The starting design is an antibody Fv set against an NAD(P)-binding domain-containing protein from an Acidimicrobiia bacterium. Its heavy chain (HC) covers target strands and a neighbouring helix, while its light chain (LC) meets the loops alongside. All structures and binding effects here are computed, not measured, and may be mistaken.

Target: MDLPQRRHQCIRYPLPATRNPPPAKKRMSGPPGAGSGERPAITGPGAPGRRYRPQMPVIVVGADTELGREVAAALTARDGEVRAFVTDPSSADPLRALGIKVAVGDVSDASHIEGAAHDVFSAVLLSEAASDDRERSFAASYEEVVSAWKQGVIEAGAKRILWIGPEPMPGSLETGVECASIDSSALSAGEVASEAVRLDDLADLDNP

Starting design: VH: EVQLQESGPSLVKPSQTLSLTCSVTGDDIDWEPRSWIRKFPGNKLEYMGYIHYFGGTYYHPSLKSRISITRDTSKNQHYLQLSSVTTEDTATYYCANWPFDYWGEGTLVTVSA VL: DIVLTQSPATLSVTPGDSVSLSCRASQSVRKRLHWYQQKSHESPRLLIKYAKKLQSGIPSRFSGSGSGTDFTLSINSVETEDFGMYFCQQSYGKISTFGGGTKLEIK

A model of the two together, with the target as the first chain:
Amino acid sequence: MDLPQRRHQCIRYPLPATRNPPPAKKRMSGPPGAGSGERPAITGPGAPGRRYRPQMPVIVVGADTELGREVAAALTARDGEVRAFVTDPSSADPLRALGIKVAVGDVSDASHIEGAAHDVFSAVLLSEAASDDRERSFAASYEEVVSAWKQGVIEAGAKRILWIGPEPMPGSLETGVECASIDSSALSAGEVASEAVRLDDLADLDNP
Amino acid sequence: EVQLQESGPSLVKPSQTLSLTCSVTGDDIDWEPRSWIRKFPGNKLEYMGYIHYFGGTYYHPSLKSRISITRDTSKNQHYLQLSSVTTEDTATYYCANWPFDYWGEGTLVTVSA
Amino acid sequence: DIVLTQSPATLSVTPGDSVSLSCRASQSVRKRLHWYQQKSHESPRLLIKYAKKLQSGIPSRFSGSGSGTDFTLSINSVETEDFGMYFCQQSYGKISTFGGGTKLEIK
């Protein structure tokens, strides 16, 4: 019975303090540009510059929480569609004023999550929205809400889950979806938002 | 203010396809699930199906072979098509949003030879 | 499909009476059970979400209770404007379903 050993735990940020690595070469900064060319990057002519990830939407589940609003707002600093998922319709207009696409739905309903997450690259999941007592009066447990979120975003074909909360995401994530976890108890709201943007920008979640 | 309005024929012959339009104002149809519900004579309601935020659909199993729900986001409209109708499809047809706060006025469709 | 059975089919009352309408599900729907009112010539109106959450603008004489398979809509001191049809709806299954309705009519 090897199921517990096959489960992936999302890398949790900030990383524990590490010793300075040996002076192994980082993937090096390239040599200085040759002589006369002032190419801004080593991208080929006529092609778009190298991108961190495919240009696909990002969705923030729990965007009607204080931390979720800050994360969603920070994500708007980049090109691409930012979506918010809220249950309270009164949260929608302030987010829409920032250029965010706001889906209104039942946060505990996997089919609503799946529908809103259509074609997203990353799903940012705010744990507070799963543990809100108002929402839990409509769902059996925090764990059932989180299970519904995972089911919904996986069925929608999301490539990445970014979990935000004071505790790691409960349960396992077994297949084809990258994940990272941001410790909201160890970081300020601004730092959480900056980390979410950084992790969403990555082409893949490499081990640092 | 959100408003929903059904439109389409009030009389359809058996074996034809029933086509209805729901026009939405004051809201963007991409961002809430959009449903079709019908009420039969005798006050029985049937949830027919819905189209999700970006085009995914779910249909009542008894209708799955005959129903299509589609949308045109540039017109802010969504559509119901029900093929091969019989007199048993005579009903008042409604469109509604989630969280089901807003319903259209309903349109009576009679299927009769 | 999850079947919702409403009883009674018709309830005849005098204004001022207090009444209870029953909705029973064929399997647990947890708290994902909603109540609607439909008066003649009107569209359905949402009264209660998630078994017991009274919606904004609905009079406090309406209340809901239950979870799992057995649910009740209560109207304390029925008013003349309350006569009409009442439906329950479940949103637990992938496809939502409605109950057969209870007609509340004047005695």

Numbering runs sequentially along each chain, and residues without an HC or LC prefix are the target's. HC W31 lies along K101 to V104, HC Y53 nestles among F85, A103 and H112, and LC R32 and LC Y50 face the acidic loop around D106.

The first mutant is HC E32→Y / HC Y53→R. The glutamate only grazes V104, whereas HC Y53 contacts F85, A103, H112, G115 and A116 and hydrogen-bonds to the V104 backbone. Basically, the pair pushes predicted binding sharply downward. No reliable pose emerges. Arginine's charge may suit this largely nonpolar site poorly, though neither change is tested alone.

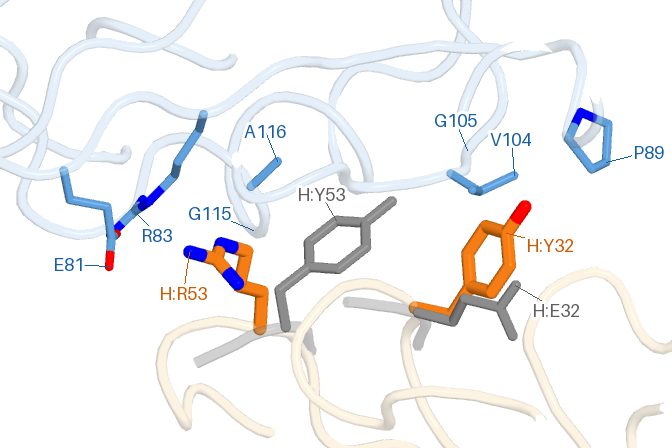
HC E32→Y / HC Y53→R overlaid on the parent's pose, with old side chains gray, new ones orange, and target residues including V104 and A116 blue. The close-ups each come from a single predicted structure, whose polar contacts are dashed; the description keeps to bonds found in a majority of the models.

HC W31→S / LC R32→Y replaces a tryptophan resting on R83 and K101 to A103, and an arginine salt-bridged to D106 and D109. Edited this way, the binder is expected to bind far more strongly, and it becomes the parent. HC S31 keeps the backbone hydrogen bond to V104 and adds a bond to R96. LC Y32 lies against D109 and F138 and hydrogen-bonds to the A110 backbone. Elsewhere, HC D28 gains a salt bridge to R96 and HC F54 reaches V102. Removing bulk may let the heavy loops settle closer, but either change could drive the gain.

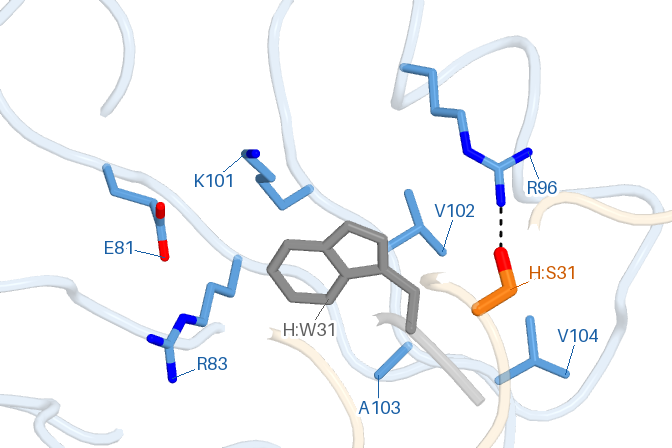
HC W31→S beside R83, R96 and K101 to V104.

HC W98→N / LC K31→R alters a tryptophan touching H112 and a lysine that contacts F138 and pairs with E144. In the model, this mutant looks like neither a better nor a worse binder than the parent, which stays. Arginine reproduces the lysine's contacts, while asparagine only brushes H112, suggesting that the large ring is dispensable.

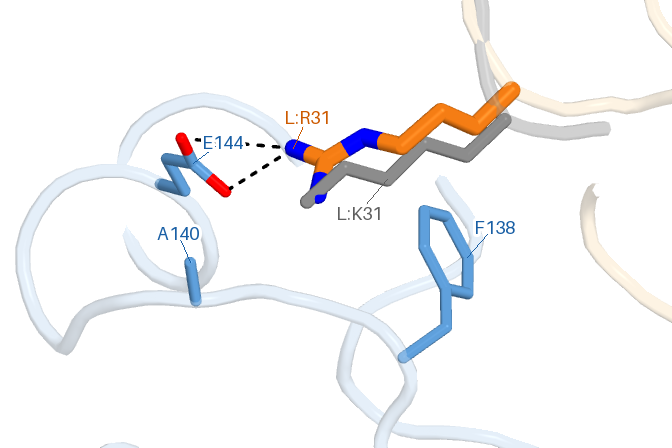
LC K31→R beside F138, A140 and E144.

LC Y32→M / LC Y50→K exchanges two tyrosines that lie against D109 and F138, hydrogen-bonded to the A110 backbone and D109 respectively. Versus the parent, it is predicted to bind far worse. Methionine scarcely reaches D109, and lysine keeps F138 and forms a salt bridge to D106. That charge pair apparently cannot replace the rings and their hydrogen bonds.

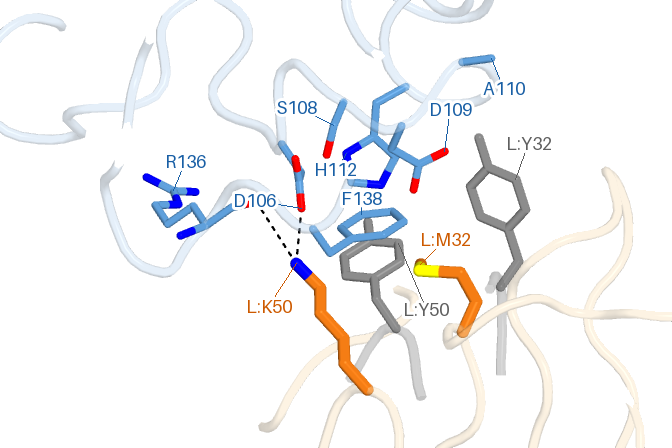
LC Y32→M / LC Y50→K beside D106, D109, A110 and F138.

HC G55→N / LC Y50→F changes a glycine with no lasting target contact and the tyrosine bonded to D109. Built from the parent, it is computed to be much the weaker binder. Its pose is uncertain. Phenylalanine lacks the hydrogen-bonding hydroxyl, but losing glycine's flexibility could also matter.

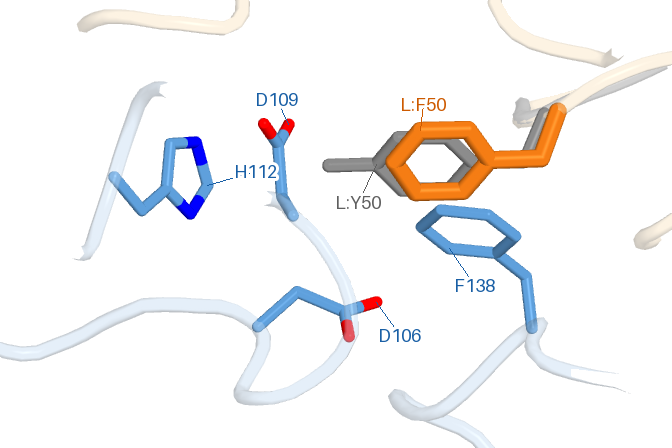
LC Y50→F overlaid on the parent's pose near D106, D109 and F138.

HC Y53→L / LC Y50→K replaces the tyrosines bonded to the V104 backbone and D109. Together they drive modelled binding steeply downward. There is no dependable pose to inspect, but losing a ring and a hydrogen bond on each chain is a plausible cause.

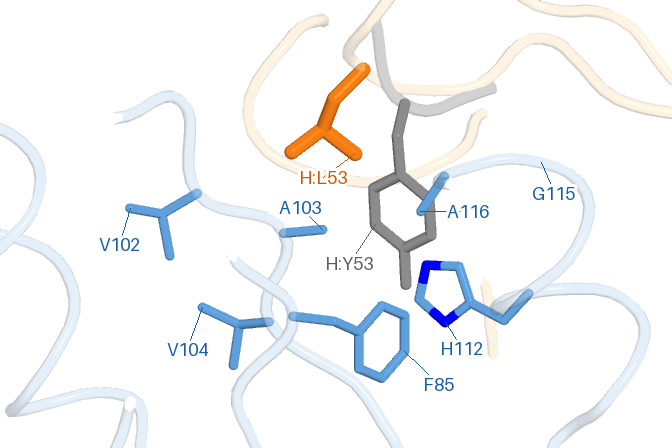
HC Y53→L among F85, V104, H112 and A116.

HC S31→R / HC F54→V changes the serine bonded to R96 and a phenylalanine spanning R83, K101 to A103 and A116. With these changes, the binder is expected to hold the target far less strongly. It cannot be placed with confidence. Arginine might crowd the strand or repel R96, and valine would probably cover less surface than the ring.

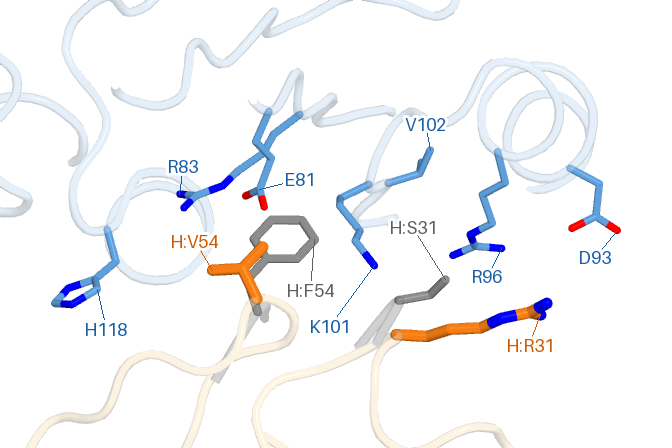
HC S31→R / HC F54→V near R83, R96, K101 and V102.

HC Y53→L / LC K53→R swaps the tyrosine between F85 and H112 and a lysine that merely skirts E135 to S137. In prediction, this looks like a far worse binder than the parent. No clear pose results. Since the lysine touches so little, the lost tyrosine is the likelier cause.

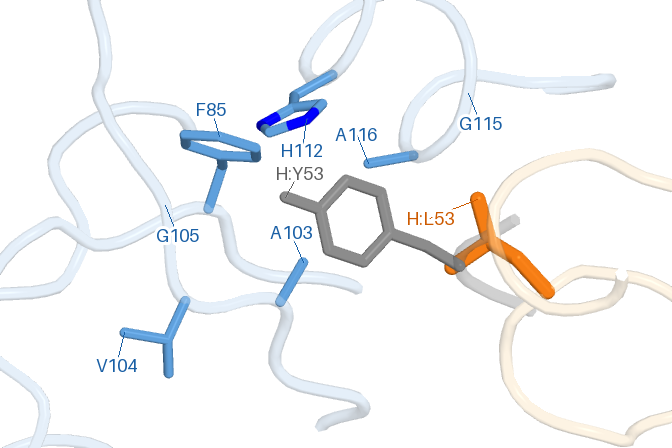
HC Y53→L beside F85, A103, V104 and H112.

HC F54→Y / LC Y50→K alters the ring spanning R83 and K101 to A103, and the ring over D106, D109 and F138. Versus the parent, its computed binding is far worse. HC Y54 retains only R83 and A116, LC K50 retains only F138, and LC Y32 loses its bond to A110. Thinner packing on both chains probably contributes.

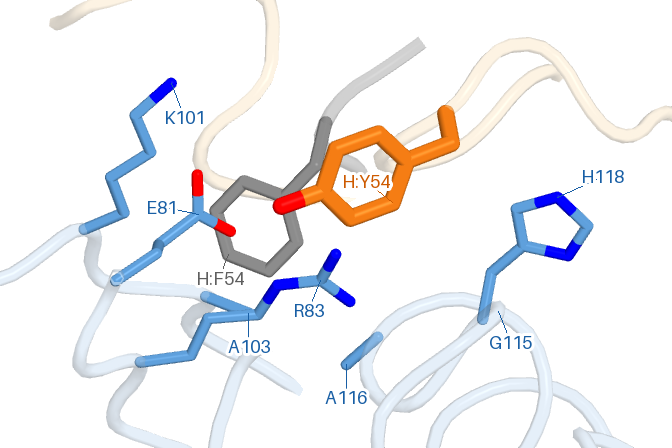
HC F54→Y beside R83, K101, A103 and A116.

HC H52→S / HC Y58→G shrinks a histidine that touches G115 and bonds to the S111 backbone, and a tyrosine grazing E114. Made from the parent, it is predicted to be the weaker binder by far. Serine bonds to the G115 backbone instead, and glycine makes no stable contact. Despite new light-chain contacts, HC D28 and HC S31 let go of R96, and the latter loses its V104 bond, suggesting an unfavorable shift of the whole Fv.

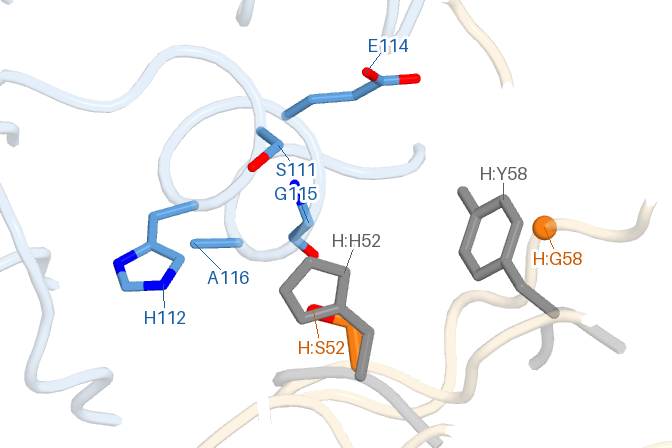
HC H52→S / HC Y58→G beside S111, E114 and G115.

HC D30→E / LC Y50→N lengthens an aspartate that hardly reaches V102 and replaces the tyrosine bonded to D109. This sends predicted binding a long way down. Glutamate gains a salt bridge to K101, but asparagine only skims D106 and F138, and LC Y32 loses D109, A110 and F138. LC Y50 may therefore help to seat the neighbouring ring.

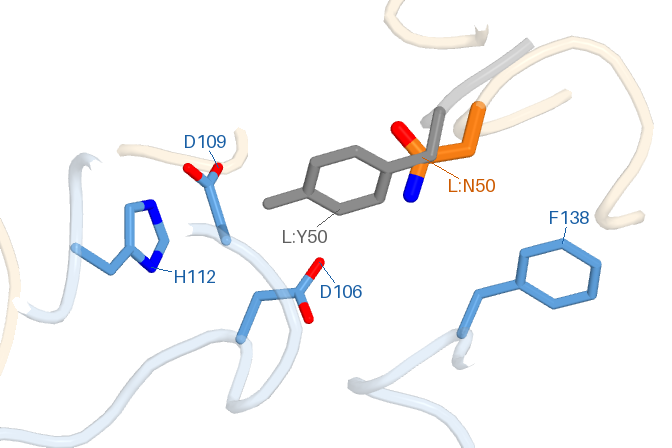
LC Y50→N beside D106, D109 and F138.

LC Y50→V / LC K53→H changes that same tyrosine and the lysine at the edge of E135 to S137. As modelled, the mutant looks like a much poorer binder than the parent. Both new residues touch F138, but the hydrogen bonds to D109 and from LC Y32 to A110 disappear. Covering F138 alone seems insufficient.

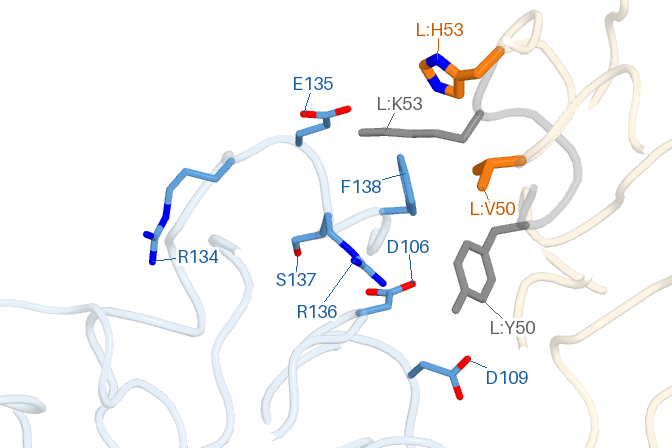
LC Y50→V / LC K53→H near D109, S137 and F138.

HC E32→D / LC Y50→K shortens the glutamate grazing V104 and replaces the ring over D109 and F138. Against the parent, it is expected to bind far worse. Its placement is too uncertain for contacts to explain this, though the result matches the other LC Y50 replacements.

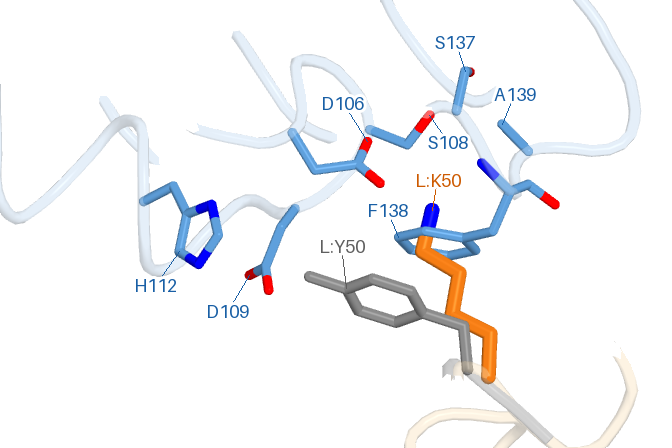
LC Y50→K overlaid on the parent's pose near D106, D109 and F138.

HC D28→Y / HC E32→Y replaces the aspartate salt-bridged to R96 and the glutamate beside V104. Built from the parent, it is the stronger binder in prediction, and both changes are kept. HC Y28 rests against R96 and HC Y32 against V104. The added aromatic packing plausibly outweighs the lost salt bridge. The result also points to HC Y53→R as the likelier problem in the first mutant.

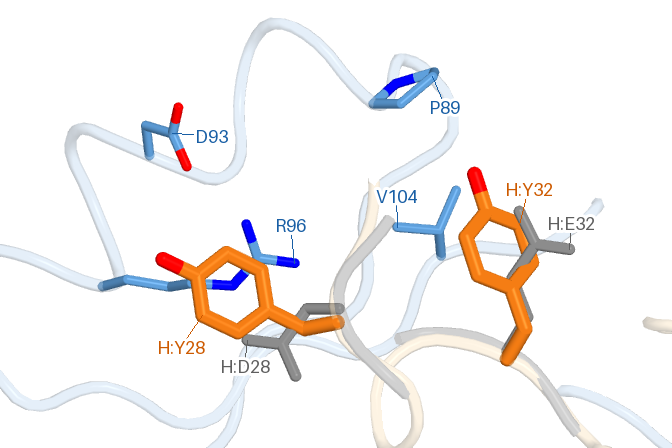
HC D28→Y / HC E32→Y beside P89, D93, R96 and V104.

This mutant is the best design overall. It carries HC D28→Y / HC W31→S / HC E32→Y / LC R32→Y, has a confidently modelled interface, and is predicted to bind far better than the start.

Final design: VH: EVQLQESGPSLVKPSQTLSLTCSVTGDYIDSYPRSWIRKFPGNKLEYMGYIHYFGGTYYHPSLKSRISITRDTSKNQHYLQLSSVTTEDTATYYCANWPFDYWGEGTLVTVSA VL: DIVLTQSPATLSVTPGDSVSLSCRASQSVRKYLHWYQQKSHESPRLLIKYAKKLQSGIPSRFSGSGSGTDFTLSINSVETEDFGMYFCQQSYGKISTFGGGTKLEIK

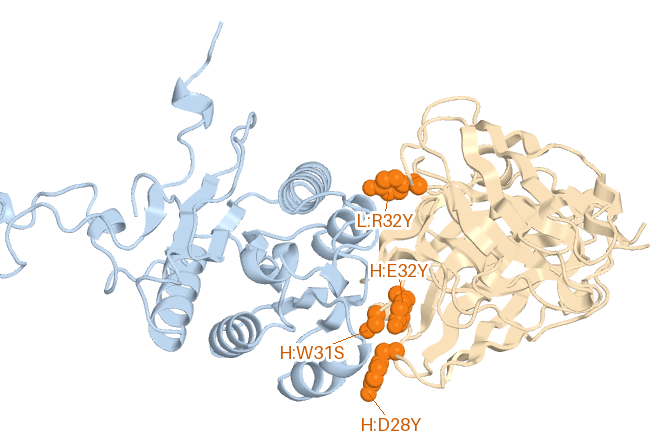
The final complex, with the target pale blue, the binder pale orange and the changed side chains as orange spheres.

The predictions favor aromatic rings that both pack and hydrogen-bond: HC Y53 between F85 and H112, bonded to the V104 backbone, and LC Y32 and LC Y50 over F138, bonded to A110 and D109. Around these, they favor phenylalanine at HC 54, histidine at HC 52, a small polar residue at HC 31, and tyrosines at HC 28 and HC 32 against R96 and V104. HC 98 appears to tolerate asparagine, and LC 31 arginine.

They disfavor replacing HC Y53 or LC Y50, even when a new salt bridge forms, as well as shrinking HC H52 and HC Y58 together or combining arginine at HC 31 with valine at HC 54. Every mutant carries two changes, so each single-position preference remains an inference.